# Editing an antibody against a plasmid stabilization protein

The target is a plasmid stabilization protein from the Microgenomates group.

Target sequence: MNLELSEKARKCLKKLPRPIQKKAYKSFQLLLNNPRHPSLRSRKMSGTGFYEARIDYHNRFAFSIEGDTVLVLTLGMHDEGLGKK

Starting antibody Fv, each chain numbered sequentially: VH: QVQLLESGGKLVKPGGSLRLSCAASGFTFSRYAMIWIRQAPGKGLEWISYISGSGGRKIYADSLMGRFTISRDNAKNSLYLQMNSLRTEDTAVYYCARLFVNNDDADNGIDGLAHWGQGTLVTVSS VL: DIVMTQSPLSLPVTPGEPASISCRSSQSLVSDGTMDILEWYLQKPGQSPQLLIYLADIRFSGVPDRFSGSGSGTDFTLKISRVEAEDAGVYYCMQNLQYPRTFGGGTKVEIK

Predicted structure:
Amino acid sequence: MNLELSEKARKCLKKLPRPIQKKAYKSFQLLLNNPRHPSLRSRKMSGTGFYEARIDYHNRFAFSIEGDTVLVLTLGMHDEGLGKK
Amino acid sequence: QVQLLESGGKLVKPGGSLRLSCAASGFTFSRYAMIWIRQAPGKGLEWISYISGSGGRKIYADSLMGRFTISRDNAKNSLYLQMNSLRTEDTAVYYCARLFVNNDDADNGIDGLAHWGQGTLVTVSS
Amino acid sequence: DIVMTQSPLSLPVTPGEPASISCRSSQSLVSDGTMDILEWYLQKPGQSPQLLIYLADIRFSGVPDRFSGSGSGTDFTLKISRVEAEDAGVYYCMQNLQYPRTFGGGTKVEIK
Repeated sequence: MNLELSEKARKCLKKLPRPIQKKAYKSFQLLLNNPRHPSLRSRKMSGTGFYEARIDYHNRFAFSIEGDTVLVLTLGMHDEGLGKK
Repeated sequence: QVQLLESGGKLVKPGGSLRLSCAASGFTFSRYAMIWIRQAPGKGLEWISYISGSGGRKIYADSLMGRFTISRDNAKNSLYLQMNSLRTEDTAVYYCARLFVNNDDADNGIDGLAHWGQGTLVTVSS
Repeated sequence: DIVMTQSPLSLPVTPGEPASISCRSSQSLVSDGTMDILEWYLQKPGQSPQLLIYLADIRFSGVPDRFSGSGSGTDFTLKISRVEAEDAGVYYCMQNLQYPRTFGGGTKVEIK
């Protein structure tokens, strides 16, 4: 599977502290290998048809799967409403 | 599936010029930075050049001494390496490669070279 | 330029046994204290290189878990817990911290 970052996701990732950027890439690798990996805690987001997965305790990312590509839509703090319009 | 295919490698005399091509498919070419890497026969790998997805940023190894130019045509899904003033030490297999993610910021350093072409051989000899 | 030095140059290994490859850089590869900008590649005979490890210890997609990366700063190690015949080839480390990006000289792993 391929991984793509949206423009928003690239900007968000760049602003994260470097240690959190590394954790994000680790989560992306887990997702590409096994979308059901327990540490991801993947779940469907209400009202959007997108999914959310964990980077760490405080950080999550939203994604969709389009054919052979995982598209990361945004990243951010747990309480910042990732899938919010 | 991602595919990269280099072409244009051949025997060239010292001082000559040659343009290599890399045809890309299976991904949105314009969203990905591209890189050229070479390997002299029986030797290790040498990073030589980078170009951003838009083509707006280009970076070269200093060892090239300004003799090579990287470019791309996003409408044709093609990457190029124009090589001028060729020397015998430029004899190598030339690979094109794509970063793991569509990250145009080459200075970020987080990305690996996930996809490589099969290489094209350039021989510079009298 | 950051000089990358690998050892050993050649490593004959019996199938099923572990292998360990060292990579040292002429300056620290650390970015922000916990992120070492170091990659490992394998070039199998007659093939293009393939990415194994990035950020010193993250396995790329589809890479078997017998491969692991470790180390920090200037001193890095690639380990193969049990070598298989398909693991034969030349292993390269690469620093991705600064331009020009530079590779180590390679370690040839041979199956006895």

Every structure here, and every gain, loss or tie, is a computational estimate rather than a measurement.

## 1. Light D32F

Light D32, in CDR-L1, rests against the target's helical R18. What happens when an aromatic ring replaces this acid?

By the model, the design is far less likely to bind than the starting antibody, which remains the incumbent. It cannot be placed reliably on the target. Adding bulk and removing a negative charge beside arginine may both hurt.

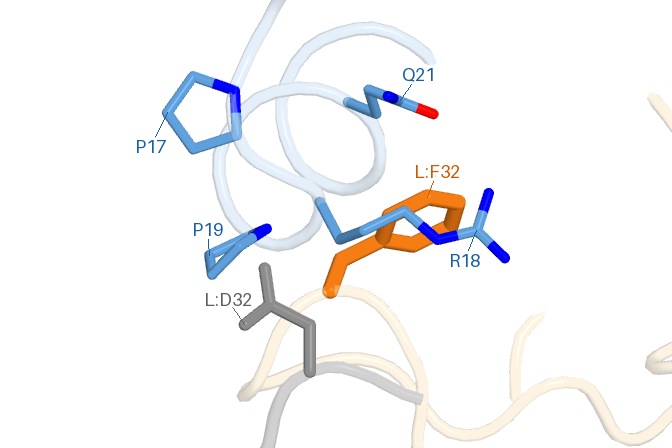
Light D32F overlaid on the incumbent's pose near P17, R18, P19 and Q21, with the old side chain gray, the new one orange and target residues blue. The close-ups each come from a single predicted structure, whose polar contacts are dashed; only those that persist from model to model count as bonds in the text.

## 2. Heavy N102D

Heavy N102, in CDR-H3, touches the target's strand at E4 and L5. It hydrogen-bonds to L5's backbone and, through its own backbone, to R10. Can similarly shaped aspartate stand in?

Predicted binding becomes much less likely, and the docking is uncertain. Aspartate lacks the amide's hydrogen-bond donor and brings negative charge near E4, either of which could matter.

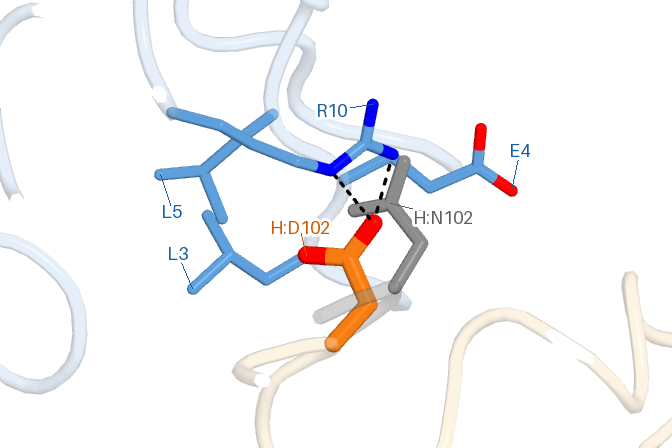
Heavy N102D with target L3, E4, L5 and R10.

## 3. Light D32W

How does tryptophan fare in place of light D32, against the target's R18?

The model finds this design less likely to bind. The ring still touches R18, and heavy N103 and D111 gain contacts with target Y25, but light S31 loses its hydrogen bond to R18. Both aromatic results suggest that a small acid suits this spot better.

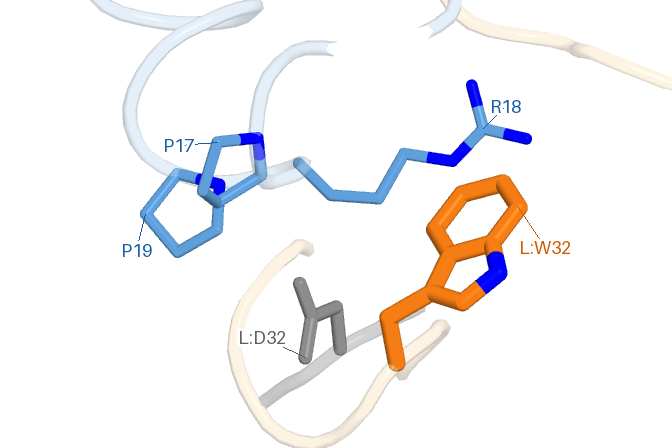
Light D32W with target P17, R18 and P19.

## 4. Heavy D105N

Heavy D105, in CDR-H3, lies against the target's K14 and forms a salt bridge. What does neutralizing it do?

The design is about as likely to bind, by the model, and the incumbent stays. Asparagine only grazes K14, so the bridge apparently contributes little.

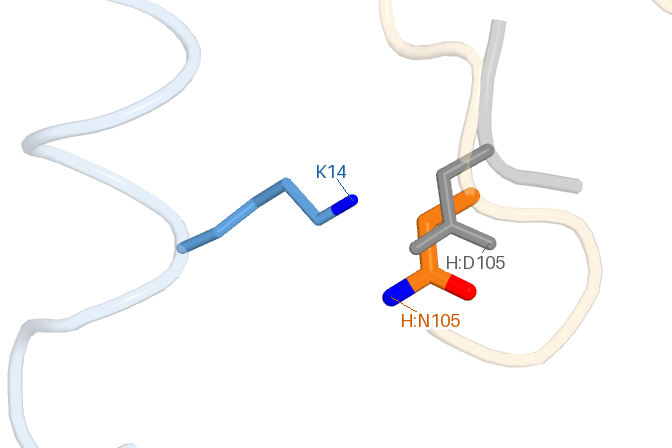
Heavy D105N with target K14.

## 5. Heavy N102S and light I58V

Heavy N102 holds the target's E4, L5 and R10, while light I58, in CDR-L2, lies along helical K22, Y25, K26 and Q29. What if both shrink?

Binding is less likely in the model, with no dependable placement. Shorter side chains may fall short of their partners, but neither edit can be blamed individually.

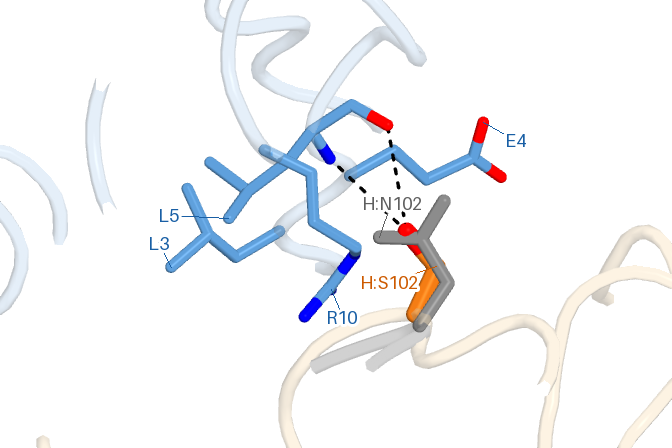
Heavy N102S with target L3, E4, L5 and R10.

## 6. Light Y54K

Framework residue light Y54 leans on the target's Y25 and Q29 and hydrogen-bonds to Q29. Can lysine do that job?

The modelled likelihood of binding falls sharply, and no trustworthy arrangement emerges. A flexible, charged chain probably cannot replace the ring's broad face against this helix.

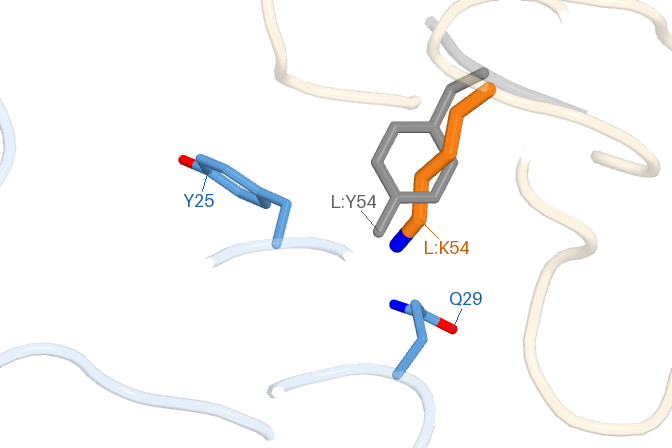
Light Y54K overlaid on the incumbent's pose, with target Y25 and Q29.

## 7. Heavy Y32T and light Y54N

Heavy Y32, in CDR-H1, touches the target's E4 and hydrogen-bonds to L3's backbone. Light Y54 meets Y25 and Q29. Will smaller polar residues serve at both?

This pair is far less likely to bind, by the model, and its position is unresolved. Losing aromatic surface is a plausible cause, as with light Y54K, though the edits' effects cannot be separated.

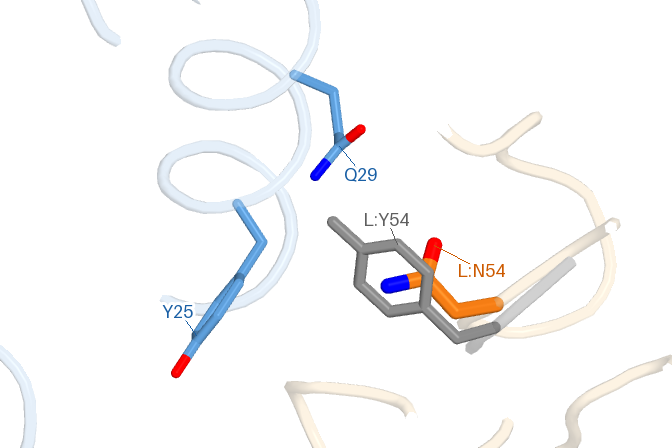
Light Y54N overlaid on the incumbent's pose, with target Y25 and Q29.

## 8. Heavy F100Y

Heavy F100, in CDR-H3, nestles among the target's L3, Y25, Q29 and L32, where strand meets helix. What does an added hydroxyl change?

It makes predicted binding less likely. Tyrosine keeps L3, Q29 and L32 and hydrogen-bonds to Q29, but loses Y25. This largely hydrophobic patch seems to prefer an unadorned ring.

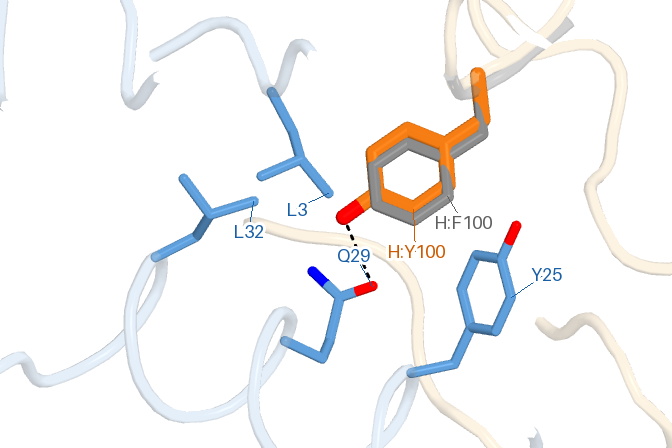
Heavy F100Y with target L3, Y25, Q29 and L32.

## 9. Heavy N102E

Could glutamate's longer reach suit heavy N102's place beside the target's E4, L5 and R10?

The model rates the design much less likely to bind and cannot settle its location. Like aspartate, glutamate presumably cannot reproduce the amide's bonding to the strand.

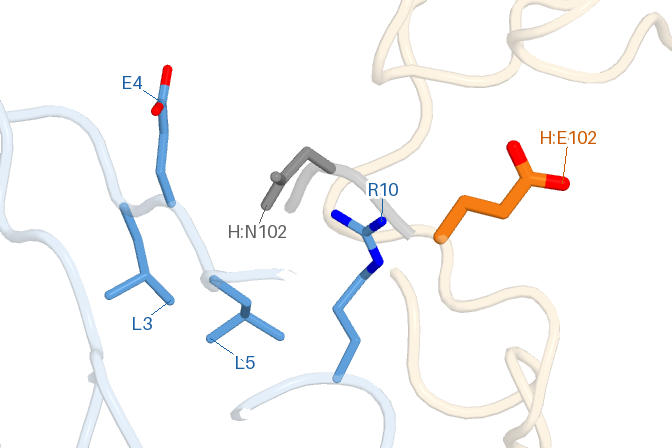
Heavy N102E overlaid on the incumbent's pose, with target L3, E4, L5 and R10.

## 10. Heavy F100Y and light M35D

Heavy F100 contacts the target's L3, Y25, Q29 and L32, and light M35, in CDR-L1, lies against R18 and K22. How does tyrosine at the first combine with an acid at the second?

Binding becomes far less likely, by the model, with no convincing docking. The drop exceeds that of heavy F100Y alone, suggesting that methionine's contact with those long side chains is worth more than an opposite charge.

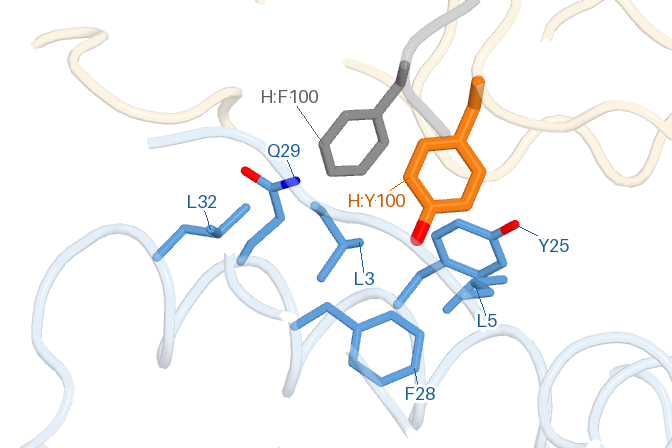
Heavy F100Y overlaid on the incumbent's pose, with target L3, L5, Y25, F28, Q29 and L32.

## 11. Heavy N102P

Heavy N102 bonds to the target's L5 and R10 from within a long loop. What follows if proline stiffens it?

The predicted chance of binding drops steeply, and the complex is poorly defined. Proline restricts the backbone and, like every replacement tried here, lacks the side-chain amide that appears to fit this strand.

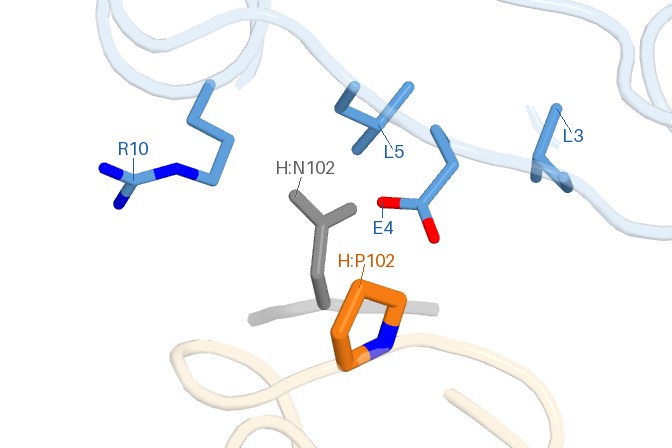
Heavy N102P with target L3, E4, L5 and R10.

## 12. Light S31E

Light S31, in CDR-L1, hydrogen-bonds to the target's R18. What does glutamate make of that contact?

The design is more likely to bind, by the model, and becomes the incumbent. Glutamate lies against R18 and forms a salt bridge, so reach and complementary charge probably help. Elsewhere, heavy D111 gains contact with Y25 and light S61 with L32, while heavy N102 and D105 stop nestling against E4 and K14, respectively.

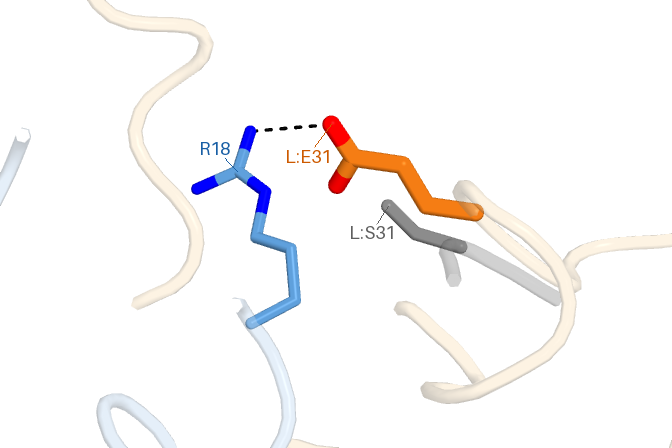
Light S31E with target R18.

## 13. Heavy D111N

In the incumbent, heavy D111 of CDR-H3 touches the target's Y25. Does swapping acid for amide matter?

By the model, binding is less likely, so the edit is set aside. Asparagine keeps no consistent target contact. Losing Y25 may contribute, although the contacts do not explain why such similar shapes behave differently.

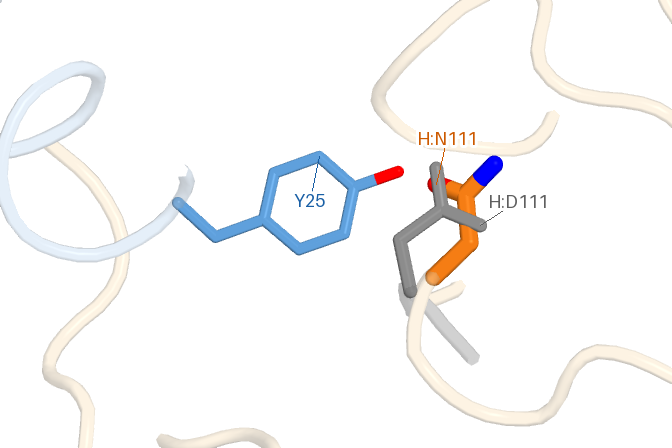
Heavy D111N with target Y25.

## 14. Heavy R31V

Heavy R31, in CDR-H1, forms a salt bridge with the target's E4. What happens with small, nonpolar valine?

The model considers this design more likely to bind, making it the incumbent. Valine rests against E4, heavy N102 regains its E4 contact, and heavy N108 gains a hydrogen bond to R18, while light S61 loses L32. A compact side chain may let the loops sit better against the strand.

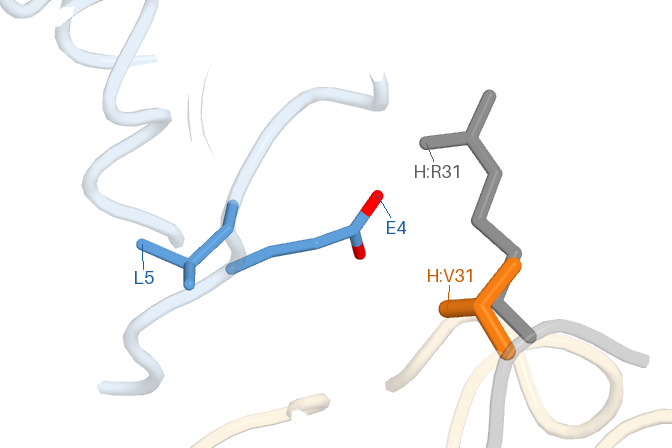
Heavy R31V with target E4 and L5.

## 15. Heavy V101T and heavy D111N

In CDR-H3, heavy V101 touches the target's L3, L5 and Y25, and heavy D111 also meets Y25. How do threonine and asparagine fare together?

Together they make binding more likely, by the model, and both join the incumbent. Threonine keeps valine's contacts and hydrogen-bonds to Y25, while asparagine only brushes that ring. Heavy N102 gains a backbone hydrogen bond to R10, and light S61 regains L32. Threonine's hydroxyl is a plausible contributor, since heavy D111N alone hurt an earlier incumbent, but heavy V101T is never tested separately.

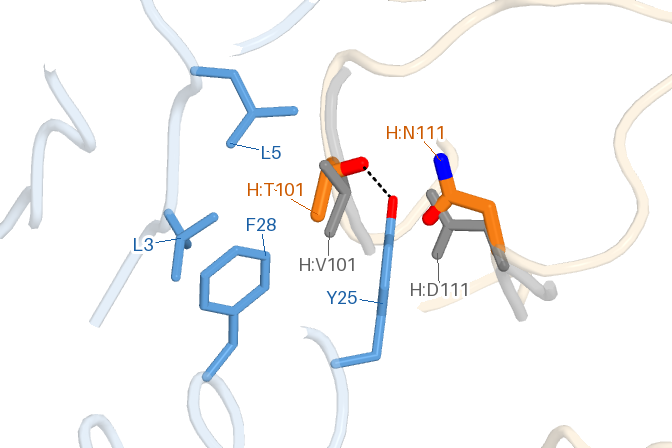
Heavy V101T and heavy D111N with target L3, L5, Y25 and F28.

## 16. Heavy Y32R

Heavy Y32 lies against the target's E4 and hydrogen-bonds to L3's backbone. What does arginine do beside that acid?

It leaves the design less likely to bind, by the model, and the incumbent stands. Arginine finds no lasting partner, and heavy Q1, V2 and T28 lose their respective contacts with D68, N2 and E4. Tyrosine's ring probably helps seat this edge of the interface.

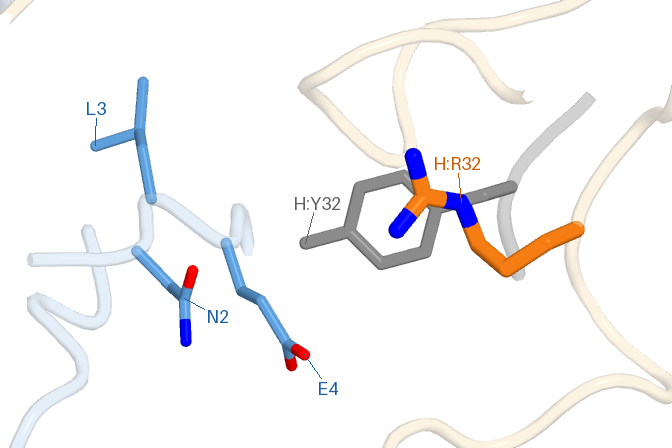
Heavy Y32R with target N2, L3 and E4.

## What this target wants

The best design carries light S31E and heavy R31V, V101T and D111N. By the model, it is far more likely to bind than the start, and its interface is confidently predicted.

Final sequence: VH: QVQLLESGGKLVKPGGSLRLSCAASGFTFSVYAMIWIRQAPGKGLEWISYISGSGGRKIYADSLMGRFTISRDNAKNSLYLQMNSLRTEDTAVYYCARLFTNNDDADNGINGLAHWGQGTLVTVSS VL: DIVMTQSPLSLPVTPGEPASISCRSSQSLVEDGTMDILEWYLQKPGQSPQLLIYLADIRFSGVPDRFSGSGSGTDFTLKISRVEAEDAGVYYCMQNLQYPRTFGGGTKVEIK

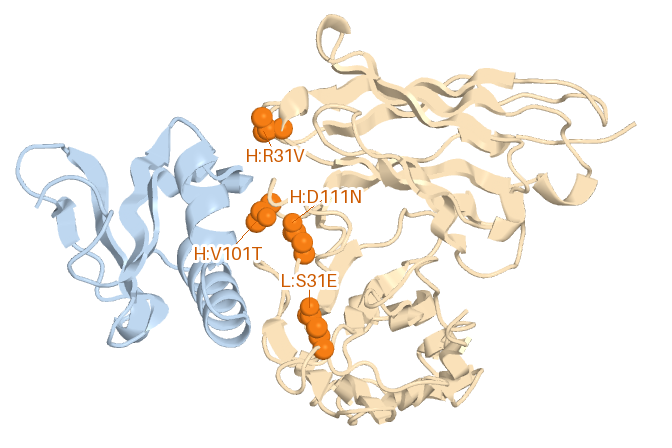
The final complex, with target pale blue, binder pale orange and changed side chains as orange spheres.

Along the target's L3–L5 strand, the predictions favor tyrosine at heavy 32, asparagine at heavy 102 and compact valine over arginine at heavy 31. Around the target's Y25, Q29 and L32, they favor phenylalanine at heavy 100 and tyrosine at light 54. Threonine at heavy 101 adds a hydrogen bond to Y25, with support only in combination with heavy N111. Near the target's R18 and K22, they favor acids at light 31 and 32 and, less certainly, methionine at light 35.

They disfavor aromatic bulk at light 32, a hydroxyl on heavy F100, and replacing heavy N102 or either of those tyrosines. Opposite charge alone is an unreliable guide: it appears to help at the target's R18, matters little at K14 and loses to uncharged residues beside E4.